Q: A lone phenylalanine, the only aromatic residue in the site, sits on a helix of the relaxosome protein TraM from Enterobacterales. The binder facing it is an 80-residue minibinder with two helices.

The target sequence is: MPRQNVYMKQKTLDGIRQLVDERLAEGATPADVNMSSVCSELLETGLRVVQQLKKREQEEGKNDGLTDEELFRKRLLEECMKSRLTTQAILNCMFDLTEIKSDSRHNYHELISKFKQEIRESLLEFFPEKE

The starting binder is: PPMSGRERRRERRRERMKEILLAILEDLNEILMRLLEQLIQVIKAGGGDAPRQIARILRKIVRVKRAIARTLAGIMRAMQ

A model of the two together, with the target as the first chain:
Amino acid sequence: MPRQNVYMKQKTLDGIRQLVDERLAEGATPADVNMSSVCSELLETGLRVVQQLKKREQEEGKNDGLTDEELFRKRLLEECMKSRLTTQAILNCMFDLTEIKSDSRHNYHELISKFKQEIRESLLEFFPEKE
Amino acid sequence: PPMSGRERRRERRRERMKEILLAILEDLNEILMRLLEQLIQVIKAGGGDAPRQIARILRKIVRVKRAIARTLAGIMRAMQ
Repeated sequence: MPRQNVYMKQKTLDGIRQLVDERLAEGATPADVNMSSVCSELLETGLRVVQQLKKREQEEGKNDGLTDEELFRKRLLEECMKSRLTTQAILNCMFDLTEIKSDSRHNYHELISKFKQEIRESLLEFFPEKE
Repeated sequence: PPMSGRERRRERRRERMKEILLAILEDLNEILMRLLEQLIQVIKAGGGDAPRQIARILRKIVRVKRAIARTLAGIMRAMQ
């Protein structure tokens, strides 16, 4: 694995150390979570985002008649659907694999009902009902 | 009246922020899909270390889902 020395602002260094500490407190091991692994993860993420933004700039003008706002909303909806479908697949894997199927605390339909209630309560914070 | 130069720069920065947040959201979904693939492979392999590997993957999934929620909230603020 290559090594490169870099300078970073103290605020950035402190933030990364905080991330490491938080993950260790959540049960991660030092072999999996340390300054090196967290820095590498952050750099890889930043690089992917930059490359994706460059790709979109190269594709500018291929909008198939959509305005910029319409294209943004379409892409946002696609990503929300991807997130939902992927999360559902993860949940289904866990229910199919374990003895959880017989445990009423993990009933799929009850869980969905609970999620809907929590979403309604959270939305009231941002969109309160008027009288 | 036409927009001032200051207003145009602010609008351009807001639009770029939305693009960055969407790119982050796309990246988070790719990570989530790869974590699903890893989860399936660990389950199929079924080795003696599978419970520890599953726990590690689930912790990463939780972190990714939290980041998705924060990114969506940021997008909502940028759209206002």

How is each mutant judged?

A: Against the incumbent, the best design so far. All structures and binding outcomes here are computed, and none is measured.

Q: What happens to binding with A to H at position 23, M to Y at 33 and I to V at 75?

A: It likely goes down, so the start stays. Binder A23 rests against target L53 and binder M33 against target T86, whereas H23 only grazes target R75, and Y33 hardly meets T86. V75 keeps target F72 and L76. The larger rings may fit poorly, but no substitution is isolated.

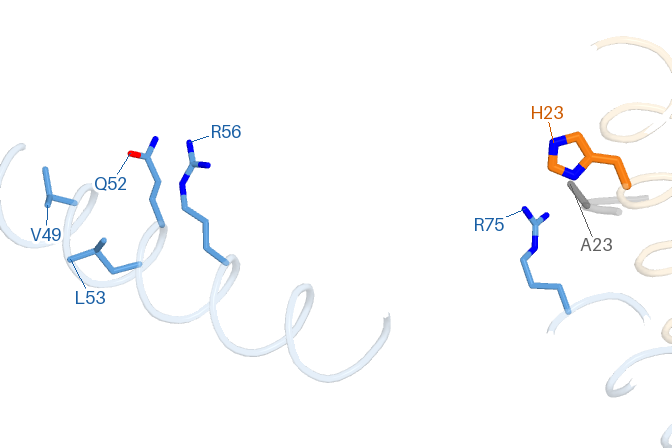
A to H at position 23, with the old side chain gray, the new one orange and target residues, including L53 and R75, blue. Throughout, dashed lines are the polar contacts of just the one model drawn; the discussion ignores those that don't recur across predictions.

Q: Does L to V at position 72 loosen the binder's hold?

A: No, the predicted hold is about the same, and the incumbent stays. Leucine skims target L76 and C80, while valine settles against C80, apparently an even trade.

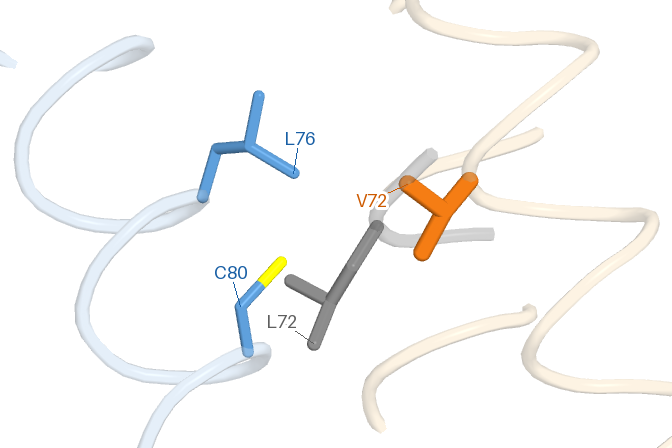
L to V at position 72, beside target L76 and C80.

Q: True or false: R to Y at position 56 weakens binding.

A: False; predicted binding barely shifts, so arginine stays. Either side chain only brushes D32 in a target loop.

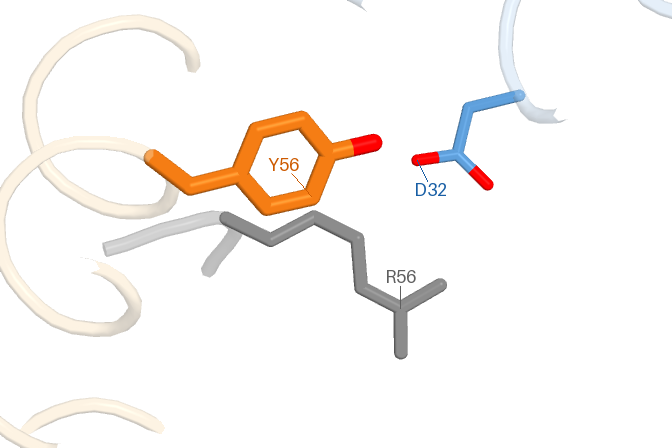
R to Y at position 56, beside target D32.

Q: Does I to V at position 61 help or hurt?

A: Neither, by prediction, and it is not kept. Valine is one carbon smaller but still reaches target I90.

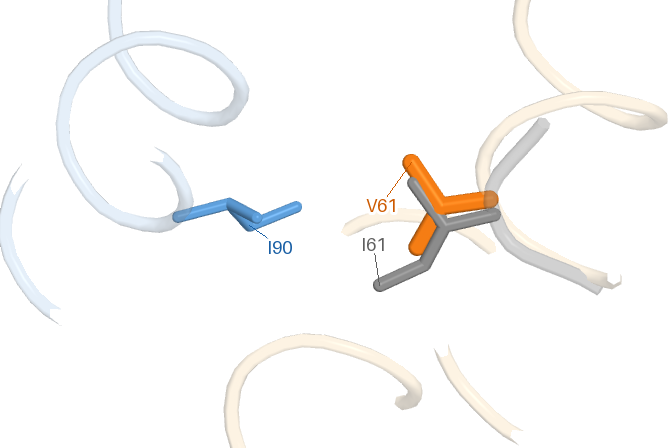
I to V at position 61, beside target I90.

Q: What does A to R at position 55 do to binding?

A: It likely stays put, as does the incumbent. Neither residue makes a lasting target contact from this spot on the second helix.

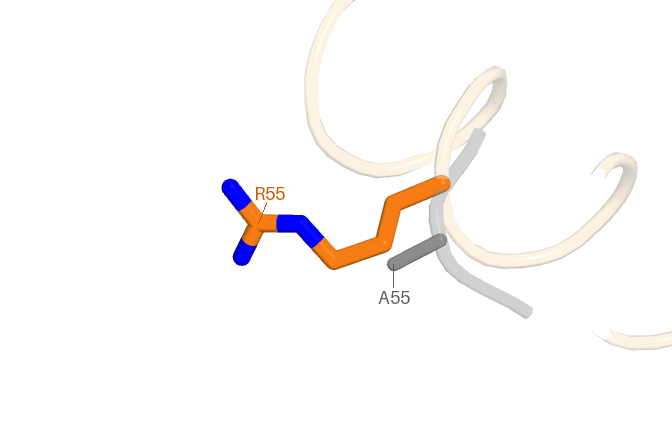
A to R at position 55, with no target residue near enough to draw.

Q: Do N to Y at position 29, I to F at 40 and R to W at 63 reduce the hold?

A: Yes, the expected hold is far weaker, and the mutant is dropped. In the incumbent, N29 hydrogen-bonds to target E79, I40 touches target C93 and R63 lies against target R23. The mutant cannot be placed reliably on the target, so its contacts cannot show which bulky ring is responsible.

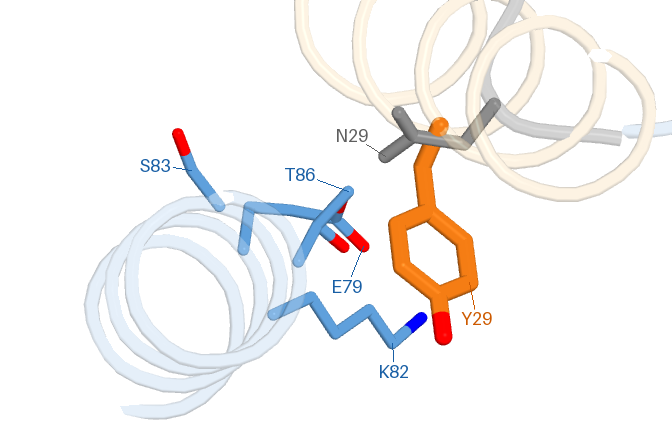
N to Y at position 29, among target E79, K82, S83 and T86.

Q: True or false: R to Y at position 59 makes a weaker binder.

A: False; modelled binding hardly moves, and the incumbent stands. Arginine skirts the target loop at E26, G27 and A28, and tyrosine just grazes that E26, so little seems at stake.

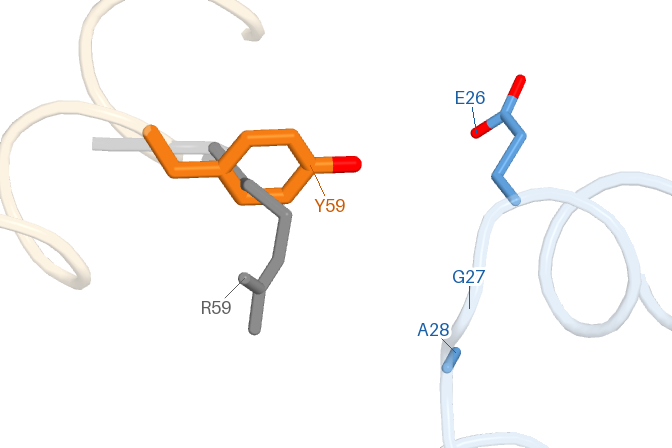
R to Y at position 59, near target E26, G27 and A28.

Q: Does D to A at position 27 help or hurt?

A: It is predicted to help, and this mutant becomes the incumbent. Aspartate forms a salt bridge with target R48. Alanine instead nestles against R48 and target V49, while binder E30 takes over the bridge and hydrogen-bonds to target Q52. Binder I31 also reaches target T45, though binder E26 loses its hydrogen bond to Q52 and binder I40 leaves target C93. A small nonpolar residue may let the helices sit closer here.

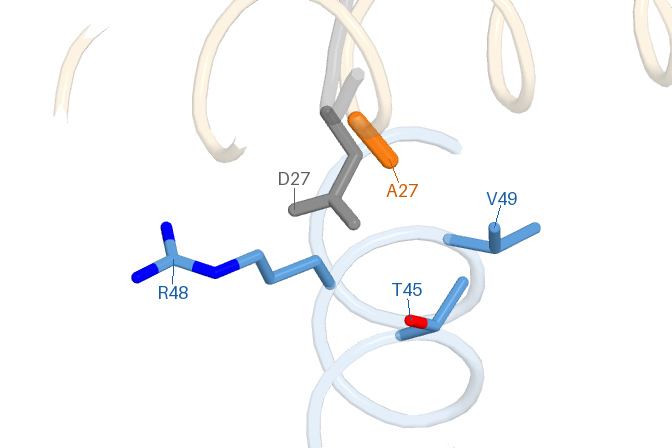
D to A at position 27, beside target T45, R48 and V49.

Q: What happens with R to Y at position 63?

A: Binding likely goes up, and tyrosine is carried forward. Arginine pairs with target E41 but lies against the equally positive target R23. Tyrosine keeps the R23 contact without the charge, and binder R66 forms a salt bridge with target E26. Relief of repulsion plausibly outweighs the lost pairing.

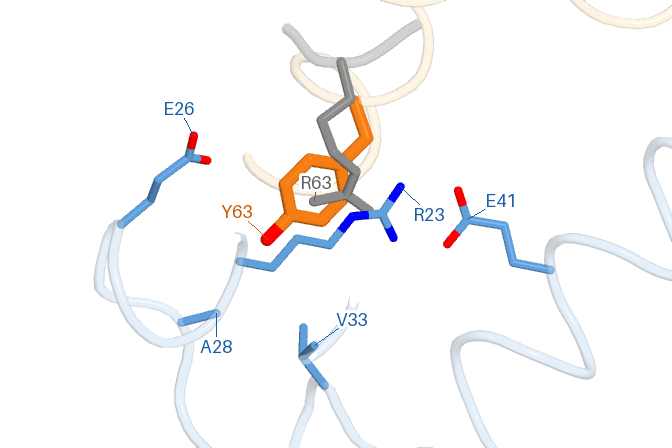
R to Y at position 63, near target R23, E26 and E41.

Q: Does Y to W at position 63 weaken the hold?

A: No, the computed hold is much the same, so tyrosine stays. Tryptophan keeps target R23, adds target A28 and V33, and hydrogen-bonds to target E26, without evident benefit. Its tolerance here suggests that the earlier triple mutant suffers from position 29 or 40.

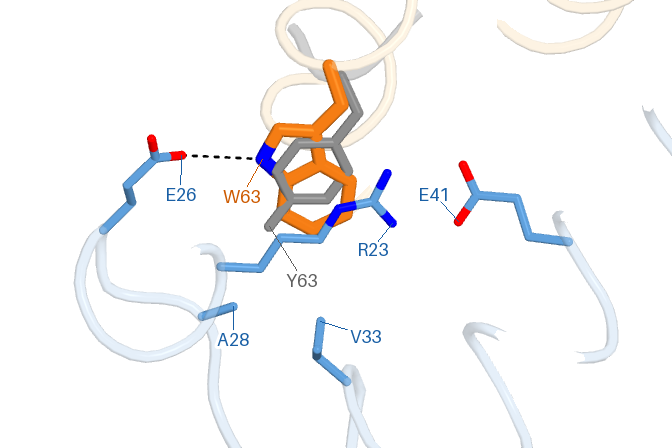
Y to W at position 63, near target R23, E26, A28 and V33.

Q: True or false: K to I at position 18, L to V at 32 and L to V at 72 together weaken binding.

A: True, predicted binding is far weaker, and none is kept. Binder I18 still meets target F72, the lone phenylalanine. V32 keeps target T86 but loses I90, and binder V72 has no stable partner. Since the substitution at 72 is neutral alone in an earlier background, lost packing at 32 is a reasonable suspect, though unproven.

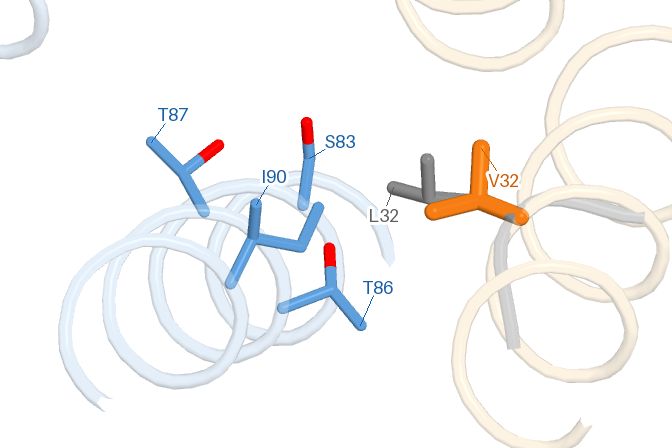
L to V at position 32, near target T86 and I90.

Q: Do I to L at position 24, R to E at 34 and I to V at 61 help or hurt?

A: They help in the predictions, and all three enter the incumbent. Binder L24 keeps target V49, and V61 keeps target I90. Binder R34 puts a positive charge next to target R48, whereas E34 forms a salt bridge with it, despite the nearby target E44. Binder L39 also gains target I90 and C93, and binder I54 gains target M94. The charge reversal is an appealing explanation, but it is not tested alone.

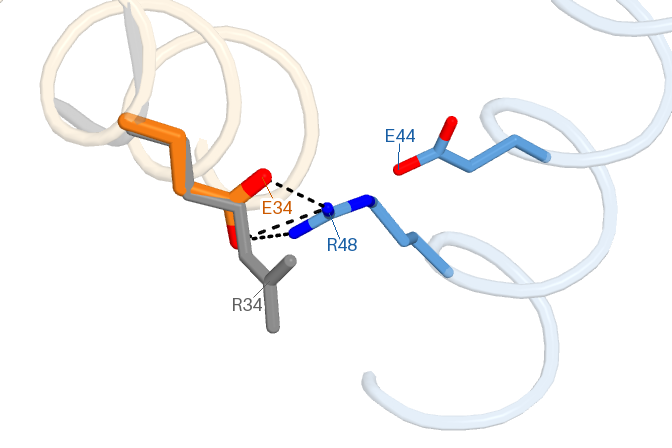
R to E at position 34, beside target E44 and R48.

Q: How does binding respond to E to Q at position 26?

A: It likely stays put, and glutamate remains. Both side chains lie against target Q52 and E79. Glutamine gives up a salt bridge with target R56 but removes a like charge near E79, and the effects may cancel.

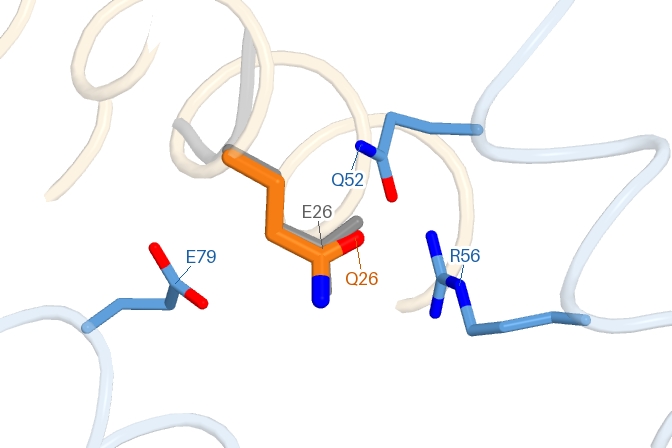
E to Q at position 26, among target Q52, R56 and E79.

Q: Do E to Y at position 30, L to W at 39 and I to Y at 43 reduce the hold?

A: Yes, the predicted hold falls sharply, so the incumbent stands. Binder Y30 touches target R48 but forfeits glutamate's salt bridge to it and hydrogen bond to target Q52. W39 keeps target I90, C93 and M94 and adds L97, which binder position 43 still touches, while binder I54 loses M94. Lost polar bonds, crowding or both could be responsible.

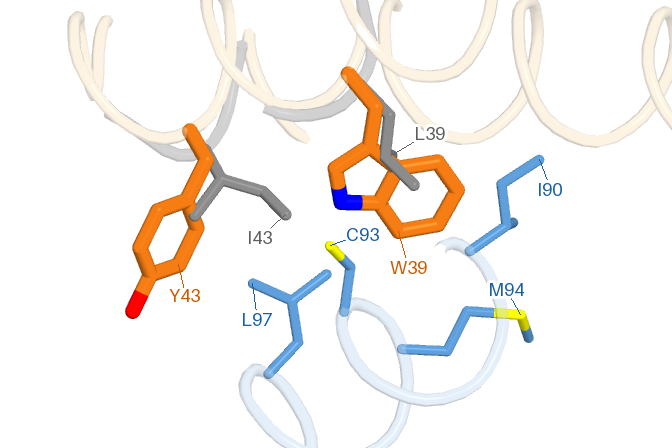
L to W at position 39 and I to Y at 43, along target I90, C93, M94 and L97.

Q: True or false: I to L at position 20 weakens binding.

A: False; expected binding scarcely changes, and isoleucine stays. Both isomers sit at the fringe of target V49 and L53.

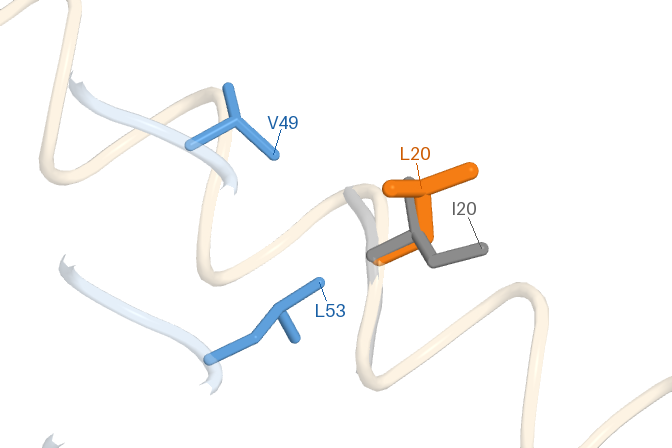
I to L at position 20, near target V49 and L53.

Q: Does N to K at position 29 help or hurt?

A: It is predicted to hurt badly, and asparagine stays. Binder N29 hydrogen-bonds to both the backbone and side chain of target E79 and rests on target S83. Lysine forms a salt bridge with E79 but brings its charge near target R75 and K82. Farther along, binder K18 loses target E69 and F72, and binder E19 loses its hydrogen bond to target R56. This spot seems to need a compact, neutral hydrogen-bonding group, which would also fit the result for the mutant carrying Y29.

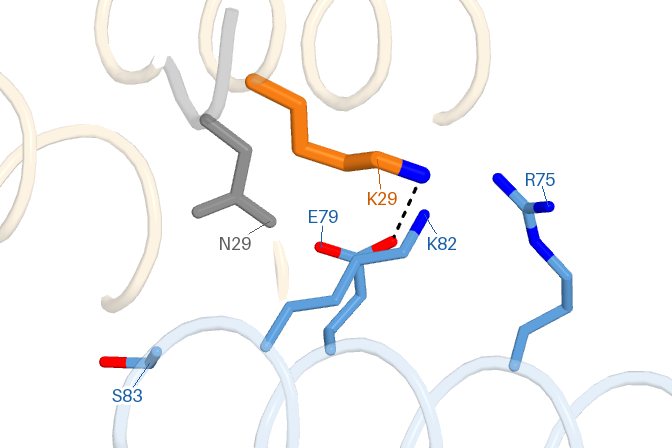
N to K at position 29, among target R75, E79, K82 and S83.

Q: What happens to binding with I to Q at position 68?

A: It likely stays level, and the substitution is not kept. Glutamine turns a faint contact with target S83 into a hydrogen bond, while binder K65 loses its packing against target T87, perhaps offsetting the gain.

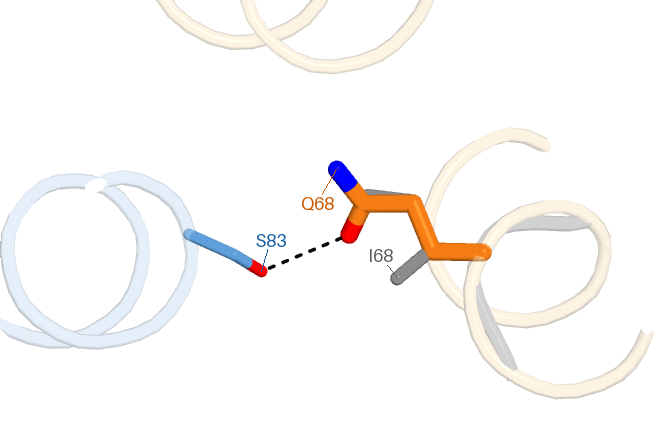
I to Q at position 68, beside target S83.

Q: Which design ranks best overall?

A: The one with I to L at position 24, D to A at 27, R to E at 34, I to V at 61 and R to Y at 63. It is predicted to bind far better than the start, with a confidently modelled interface.

Its sequence is: PPMSGRERRRERRRERMKEILLALLEALNEILMELLEQLIQVIKAGGGDAPRQIARILRKVVYVKRAIARTLAGIMRAMQ

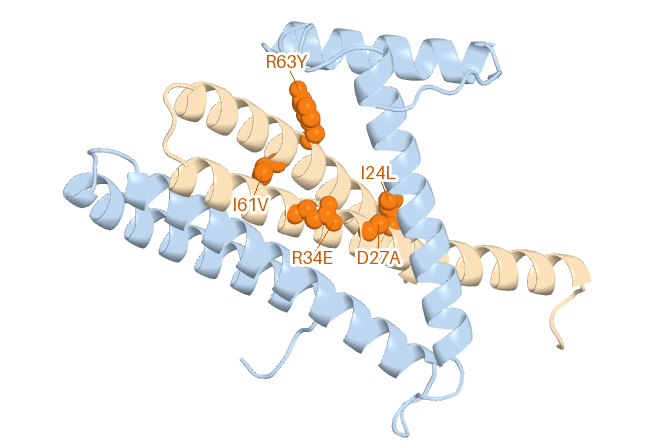
The final complex, with the target pale blue, the binder pale orange and side chains that differ from the start as orange spheres.

Q: What does this target want from a binder?

A: The predictions favor aliphatic residues at binder positions 32, 36, 39 and 43 along the target helix from T86 to L97, with binder K18, L22, I75 and M79 around target F72. Between these patches, they favor asparagine at binder position 29, hydrogen-bonded to target E79. Near target R48, the preferred binder has a small nonpolar residue at 27 and glutamates at 30 and 34. Against target R23, an uncharged aromatic at 63 suits, either tyrosine or tryptophan.

They disfavor positive charge at binder positions 29 and 63, and probably at 34. On the weaker evidence of combined substitutions, they also argue against shortening binder L32 or placing large rings at 23, 29, 30, 33, 39, 40 or 43.